Q: The target is a bacterial restriction endonuclease, with this sequence: MNTILNKIFKDFFRENIEVYNEFSFQHELGIYLREKLKKYGDFKVQFEKNSLEILGDNKPYPHEEIEKRFGNKKIRKKEIDIVIYDGESTNPKNLISSIELKYPRNGQVPESMYSFVKDIRFLEGLTKKGNQNEKFFDKGYFICIVDDHLFYEVKNKKDGIYKYFRNKDYGVKIQKITKKPTGKNQDYNNSNIELDKEYEGKWEPIDDKKKYLIIKV

The starting minibinder is: GPPLSPEDRKTAEEVVRAALARRRANGEPDEDAEEDLSNLSPRNIRILAKDPNGELSPEAEALLARL

Predicted structure:
Amino acid sequence: MNTILNKIFKDFFRENIEVYNEFSFQHELGIYLREKLKKYGDFKVQFEKNSLEILGDNKPYPHEEIEKRFGNKKIRKKEIDIVIYDGESTNPKNLISSIELKYPRNGQVPESMYSFVKDIRFLEGLTKKGNQNEKFFDKGYFICIVDDHLFYEVKNKKDGIYKYFRNKDYGVKIQKITKKPTGKNQDYNNSNIELDKEYEGKWEPIDDKKKYLIIKV
Amino acid sequence: GPPLSPEDRKTAEEVVRAALARRRANGEPDEDAEEDLSNLSPRNIRILAKDPNGELSPEAEALLARL
Repeated sequence: MNTILNKIFKDFFRENIEVYNEFSFQHELGIYLREKLKKYGDFKVQFEKNSLEILGDNKPYPHEEIEKRFGNKKIRKKEIDIVIYDGESTNPKNLISSIELKYPRNGQVPESMYSFVKDIRFLEGLTKKGNQNEKFFDKGYFICIVDDHLFYEVKNKKDGIYKYFRNKDYGVKIQKITKKPTGKNQDYNNSNIELDKEYEGKWEPIDDKKKYLIIKV
Repeated sequence: GPPLSPEDRKTAEEVVRAALARRRANGEPDEDAEEDLSNLSPRNIRILAKDPNGELSPEAEALLARL
């Protein structure tokens, strides 16, 4: 059903449905998904679903599974922005898609870019096969809106994480290893994000001020 | 569930390709079409074979009734 979801996401942005922060973006997109998915089946679209409850069968905190998927235990309270499933959400066969959203309004650009990579890493953990070759979600989507040209303008600095998002023709190329952006002269080896693969995408226009990006995981 | 028979898989691919081709002709994005064709469960067939009004062709209905 990836073709159907991709169309729905693109239509949402083409219609330029009013959103003013990340909270409104999440809820407007979730409501839109509920409406547009009705003709395809009895899908559930839920917000802020606890990832540990979905991952555990009879135990709320399956530490070995968490370590395999995410590499540490700090994600115990991580909620998934939007989940799409049919039937019971505790049955992994019913899990369809997990969606992580960003709409940075009041942050520094490189810290926001780092948070995009963190969300992609989280989605990798939600879509990778478990110990018995089961997946939880079939597909993950990282979706962000930006209204600041500093996220995508080629003429700006391309050092470090900026090079991921400031490519020719609004291109996005995300590398496997990402260092945390901080002030000069800091050691960051213990704060690196390691992705399972590289990702490509493109900044797409919403209007004369806003662009969106979709990364499929 | 059991894998599709070779004949049912071929019919499913034909039905879903026809639906995807109609969507492409209507200007809908199709970059995910081959990924969707690589994962044809009965659920995915029912979803992907629907037209813009959410309706199935008689061929798609006959296939799904056998599954």

A: All structures and binding changes here are computed predictions, not laboratory measurements.

Q: The first trial is A33Y. What does it do?

A: Ala33, in the binder's second helix, only grazes target Thr3. With tyrosine, predicted binding is weaker, and the starting design remains the current lead. The variant has no reliable placement on the target, so its contacts are unknown, but the ring may be too bulky for this spot.

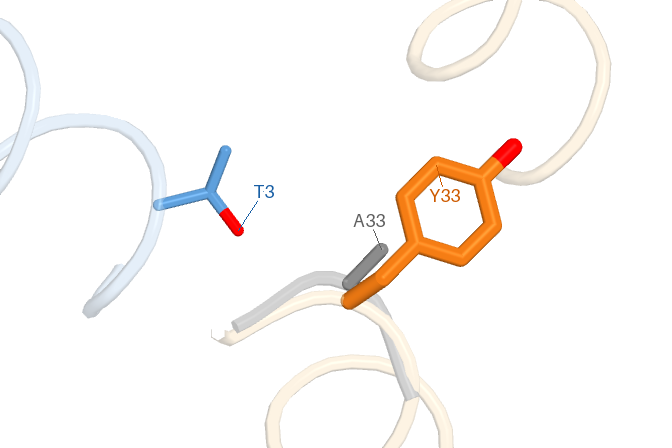
A33Y beside target Thr3, with the old side chain in gray, the new one in orange and target residues in blue. Only one of the repeated predictions is pictured each time, with dashes for its possible hydrogen bonds; a bond that most other predictions lack is treated as absent in the text.

Q: What about R43I, in the third helix?

A: Binder Arg43 forms salt bridges with target Asp86 and Asp138, hydrogen-bonds to the Lys93 backbone and rests against Ile96. The mutation is a large predicted loss, leaving no trustworthy model of the complex. Isoleucine can neither pair with the acids nor donate that hydrogen bond, which probably explains it.

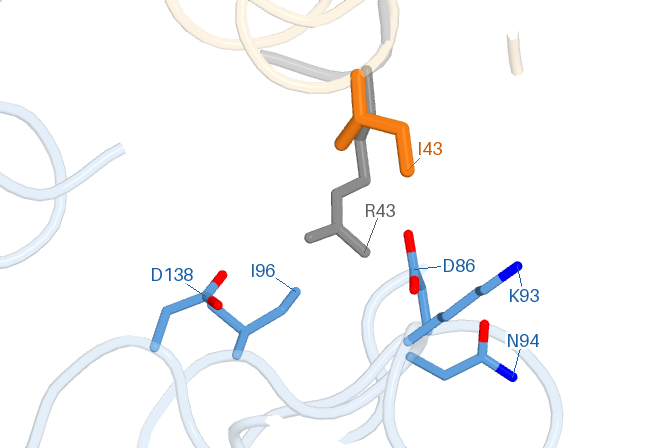
R43I superimposed on the lead's pose, with target Asp86, Lys93, Asn94, Ile96 and Asp138.

Q: How does L48Y fare?

A: Leu48, in the same binder helix, lies against target Met1. Tyrosine is predicted to be deleterious, and the binder's position becomes uncertain. A rigid ring with a polar tip may fit the methionine less well than leucine does.

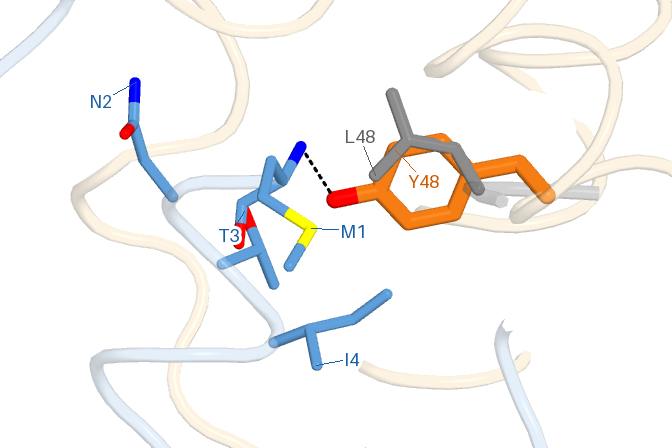
L48Y with target Met1, Asn2, Thr3 and Ile4.

Q: And E31A?

A: Glu31, in the loop before the binder's second helix, hydrogen-bonds to target Asn6 and forms salt bridges with Lys10 and Lys216. The calculation strongly disfavors alanine and settles on no dependable binding mode. A methyl group offers none of those interactions, so the target's lysines presumably lose an important partner.

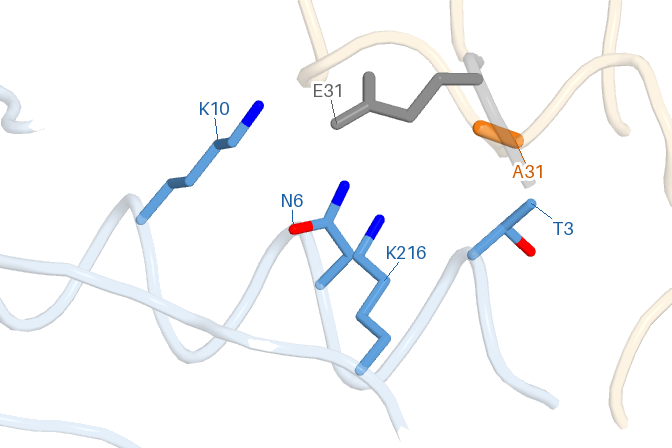
E31A overlaid on the lead's pose, with target Thr3, Asn6, Lys10 and Lys216.

Q: What happens with E28I, in the same loop?

A: Binder Glu28 leans on target Lys7. Predicted binding is much weaker with isoleucine, and the complex cannot be modelled reliably. Although the original contact is only packing, the negative charge may suit this basic patch, or a branched side chain may distort the loop.

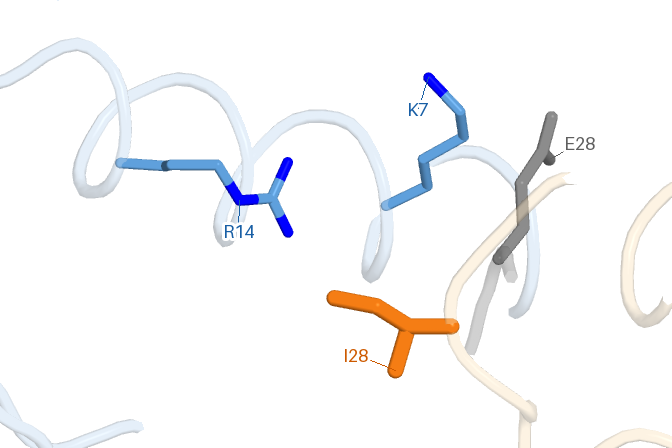
E28I superimposed on the lead's pose, with target Lys7 and Arg14.

Q: What does R43P do?

A: It replaces the binder arginine that engages target Asp86, Asp138, Lys93 and Ile96. The result is a large predicted loss, with no credible placement. Proline may also disturb the helix, but since isoleucine fares badly too, the missing arginine interactions are the simplest explanation.

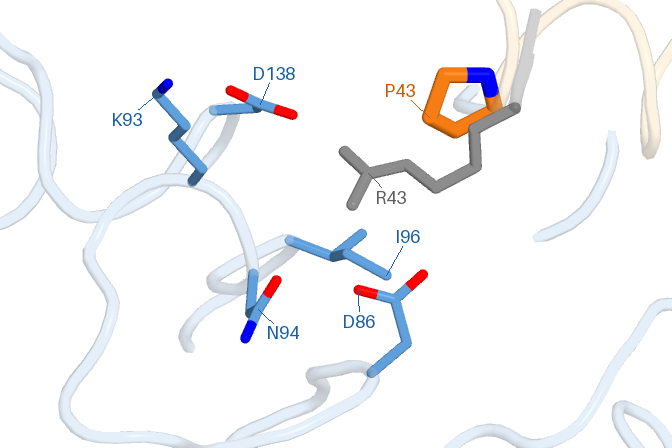
R43P overlaid on the lead's pose, with target Asp86, Lys93, Asn94, Ile96 and Asp138.

Q: How about S38N?

A: Ser38, in the binder's second helix, has no consistent contact with the target. Predicted binding is stronger with asparagine, so this variant becomes the current lead. Asn38 makes no lasting contact either, and binder Asp32 stops packing against target Thr3. The contacts do not explain the gain.

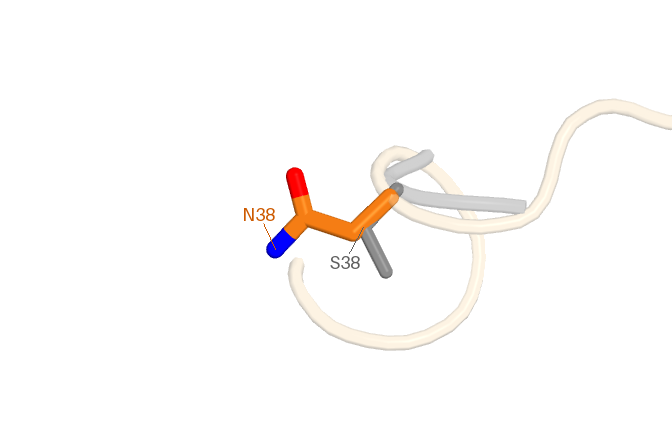
S38N, with no target residue near enough to be drawn.

Q: What comes of adding P52D?

A: Pro52, in the loop after the binder's third helix, hydrogen-bonds through its backbone to target Lys39. The mutation is predicted to be neutral and is not kept. Aspartate retains that bond, which suggests that the side chain matters little to it.

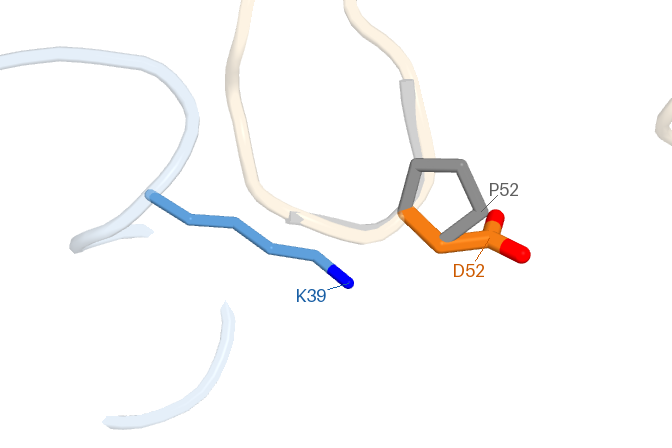
P52D beside target Lys39.

Q: And L20S, in the first helix?

A: Binder Leu20 sits against target Thr3. With serine, predicted binding is far weaker, and no reliable arrangement of the two proteins emerges. A small polar residue probably cannot fill the space leucine occupies, and it may loosen the binder's own packing.

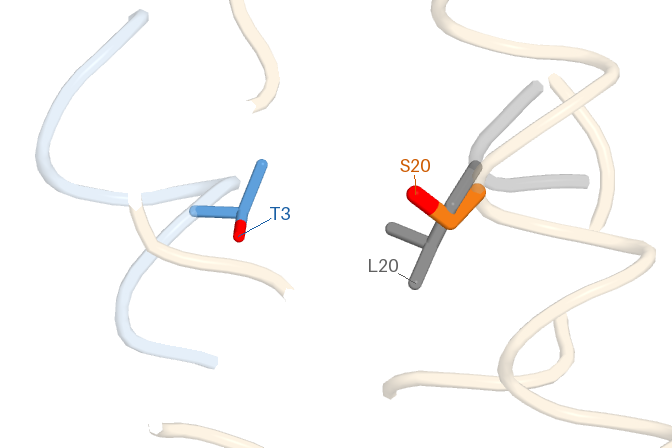
L20S beside target Thr3.

Q: What is the effect of L63F?

A: Leu63, in the binder's fourth helix, makes no sustained target contact. Phenylalanine is favored by the calculation and joins S38N in the current lead. It also stays off the interface, while binder Leu48 recovers the contact with target Met1 seen in the starting design. The ring might adjust how the helices pack, but that is conjecture.

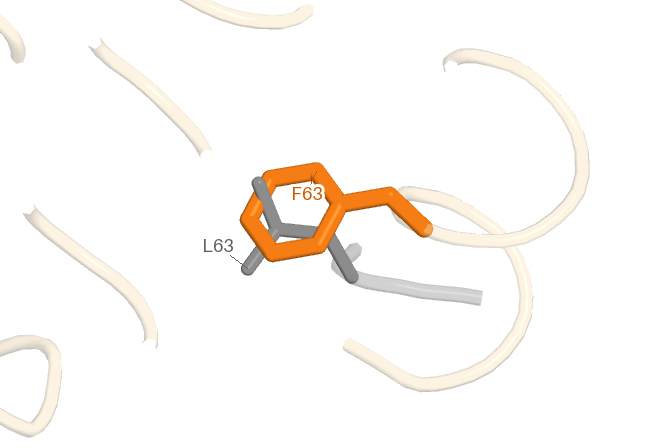
L63F, with no target residue close enough to show.

Q: How does I47V turn out?

A: Ile47, in the binder's third helix, nestles against target Met1, Tyr40 and Phe43. The mutation is a predicted gain and is carried forward. Valine keeps the same partners, and binder Arg43 now also touches target Phe43. Being one carbon smaller, valine may let the helix sit more snugly on this hydrophobic patch.

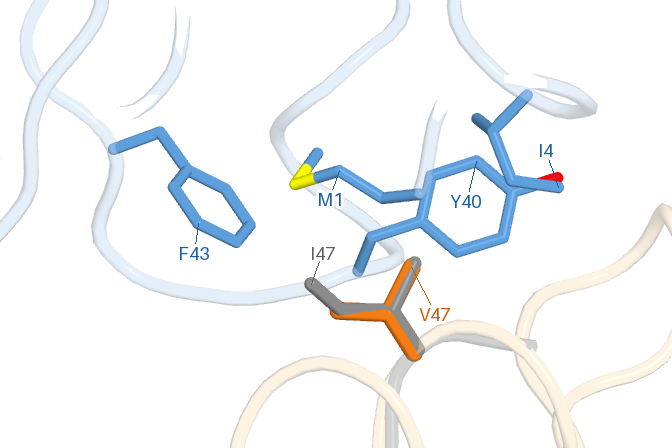
I47V with target Met1, Ile4, Tyr40 and Phe43.

Q: What about E14R?

A: Glu14, in the binder's first helix, forms no persistent contact with the target. Predicted binding is about the same, so the current lead stands. Arginine finds no partner either, though binder Val47 picks up target Ile4. This position probably lies too far from the interface for its charge to matter.

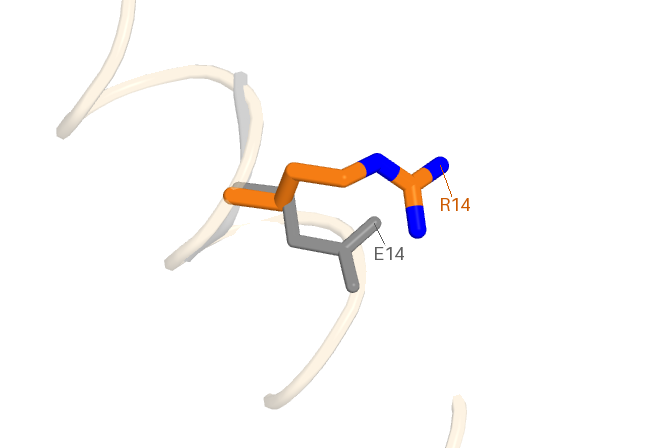
E14R, with no target residue within drawing range.

Q: What does D30V do?

A: Asp30 lies between the binder's first two helices and has no regular target partner. Valine is predicted to be highly deleterious. It brushes target Thr3, and binder Val47 reaches Ile4. However, binder Arg23 loses the packing on target Ile4 and the hydrogen bond to Tyr40 that it has in the current lead, and binder Leu48 leaves Met1. Aspartate may hold the loop in a shape that supports these contacts.

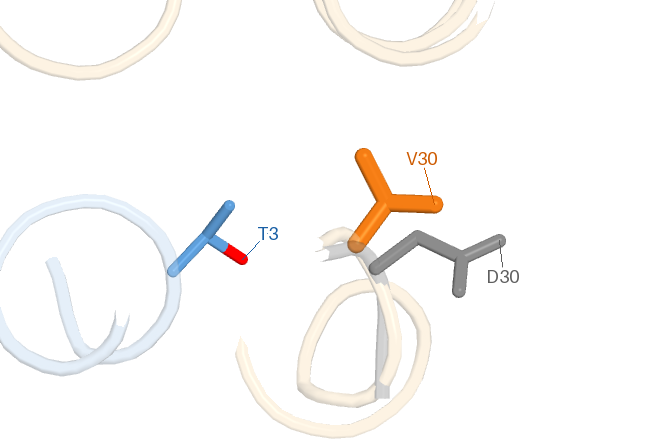
D30V beside target Thr3.

Q: And N53D?

A: Asn53, in the loop after the binder's third helix, has only a glancing contact with target Lys39. The mutation is predicted to be neutral and is left out. Aspartate stays just as marginal, and binder Lys50 loses its hydrogen bond to the target's Tyr40 backbone. No salt bridge forms with Lys39, so the added charge seems to contribute little.

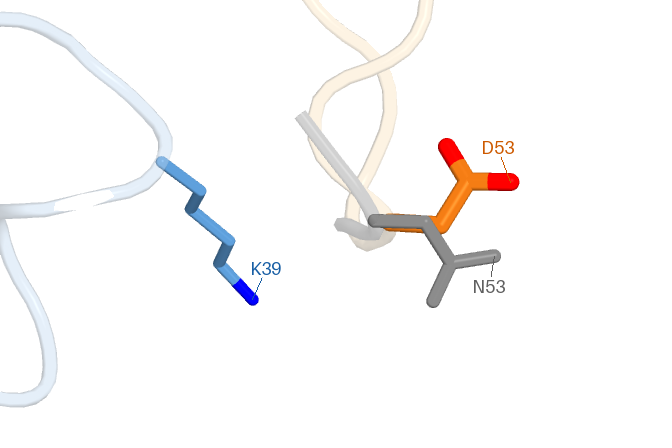
N53D beside target Lys39.

Q: How does E35D fare?

A: In the current lead, Glu35 of the second helix hydrogen-bonds to target Asn2 and forms a salt bridge with Lys139. The calculation disfavors aspartate. The salt bridge survives and binder Val47 gains target Ile4, but the bond to Asn2 disappears. The shorter side chain probably cannot reach both partners.

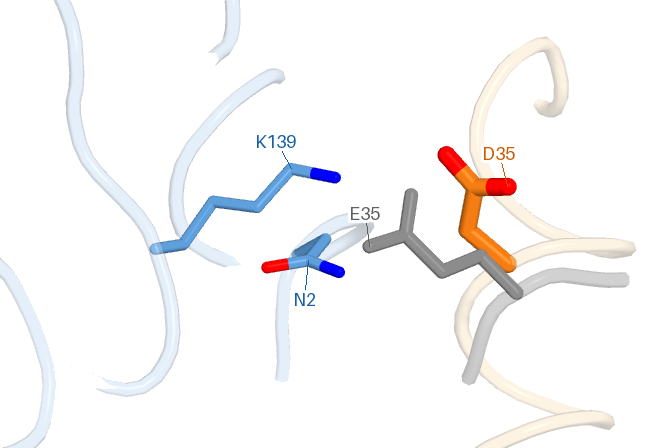
E35D with target Asn2 and Lys139.

Q: What happens with L20Y?

A: This replaces the binder leucine resting on target Thr3, and brings a large predicted loss. Tyrosine still touches Thr3, and binder Val47 gains Ile4, but binder Arg23 loses target Ile4 and Tyr40, while binder Pro29 loses Lys10. The ring may push its neighbors out of place. Together with the serine result, this suggests a site suited to a medium-sized hydrophobic side chain.

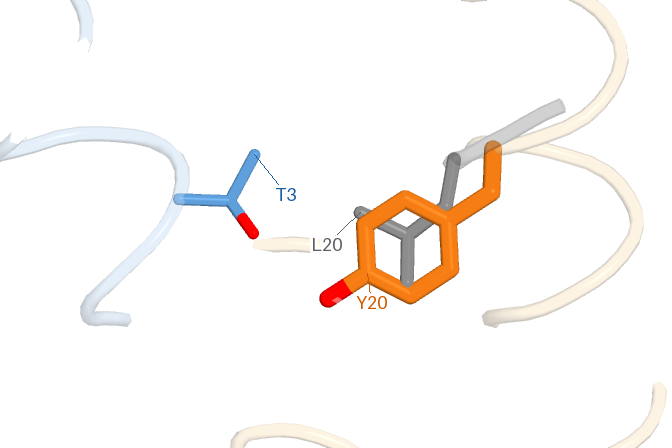
L20Y beside target Thr3.

Q: Which design is best overall?

A: It is S38N/I47V/L63F, with much stronger predicted binding than the start and a confidently modelled interface. Its sequence is: GPPLSPEDRKTAEEVVRAALARRRANGEPDEDAEEDLNNLSPRNIRVLAKDPNGELSPEAEAFLARL

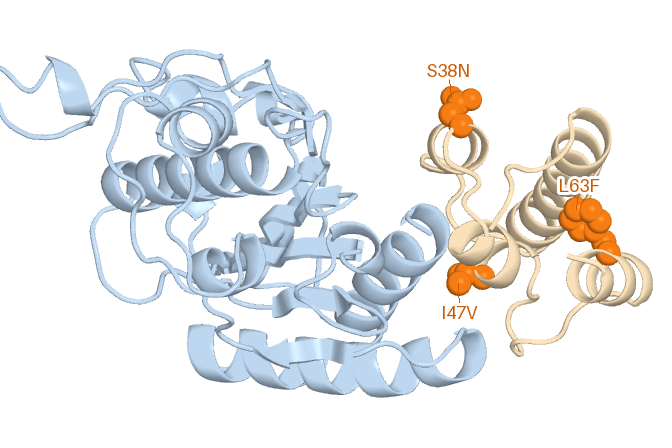
The whole final complex, with the target in pale blue, the binder in pale orange and the side chains changed from the start as orange spheres.

Q: What does this target want from a binder?

A: The predictions favor charged side chains with enough reach, arranged around closely fitted hydrophobic ones. Binder Arg43 pairs with target Asp86 and Asp138, Glu31 with Asn6 and Lys10, and Glu35 with Asn2 and Lys139. Binder Asp32 engages target Asn6 and Lys216, Asp36 hydrogen-bonds to the target's N-terminal residues, and Arg23 and Lys50 contact Tyr40, although no trial tests those binder positions directly.

For packing, the calculation prefers moderate aliphatic side chains: binder Leu20 on target Thr3, Leu48 on Met1, and Val47 on Met1, Tyr40 and Phe43. Away from the interface it favors binder Asn38 and Phe63, for unclear reasons, while the charge changes tried at 14, 52 and 53 make little difference.

The predictions argue against tyrosine at binder positions 20, 33 and 48, serine at 20, shortening Glu35, and trading Arg43 or the loop acids Glu28, Asp30 and Glu31 for nonpolar residues. Asp30 shows that even a residue without a target partner can matter greatly to predicted binding.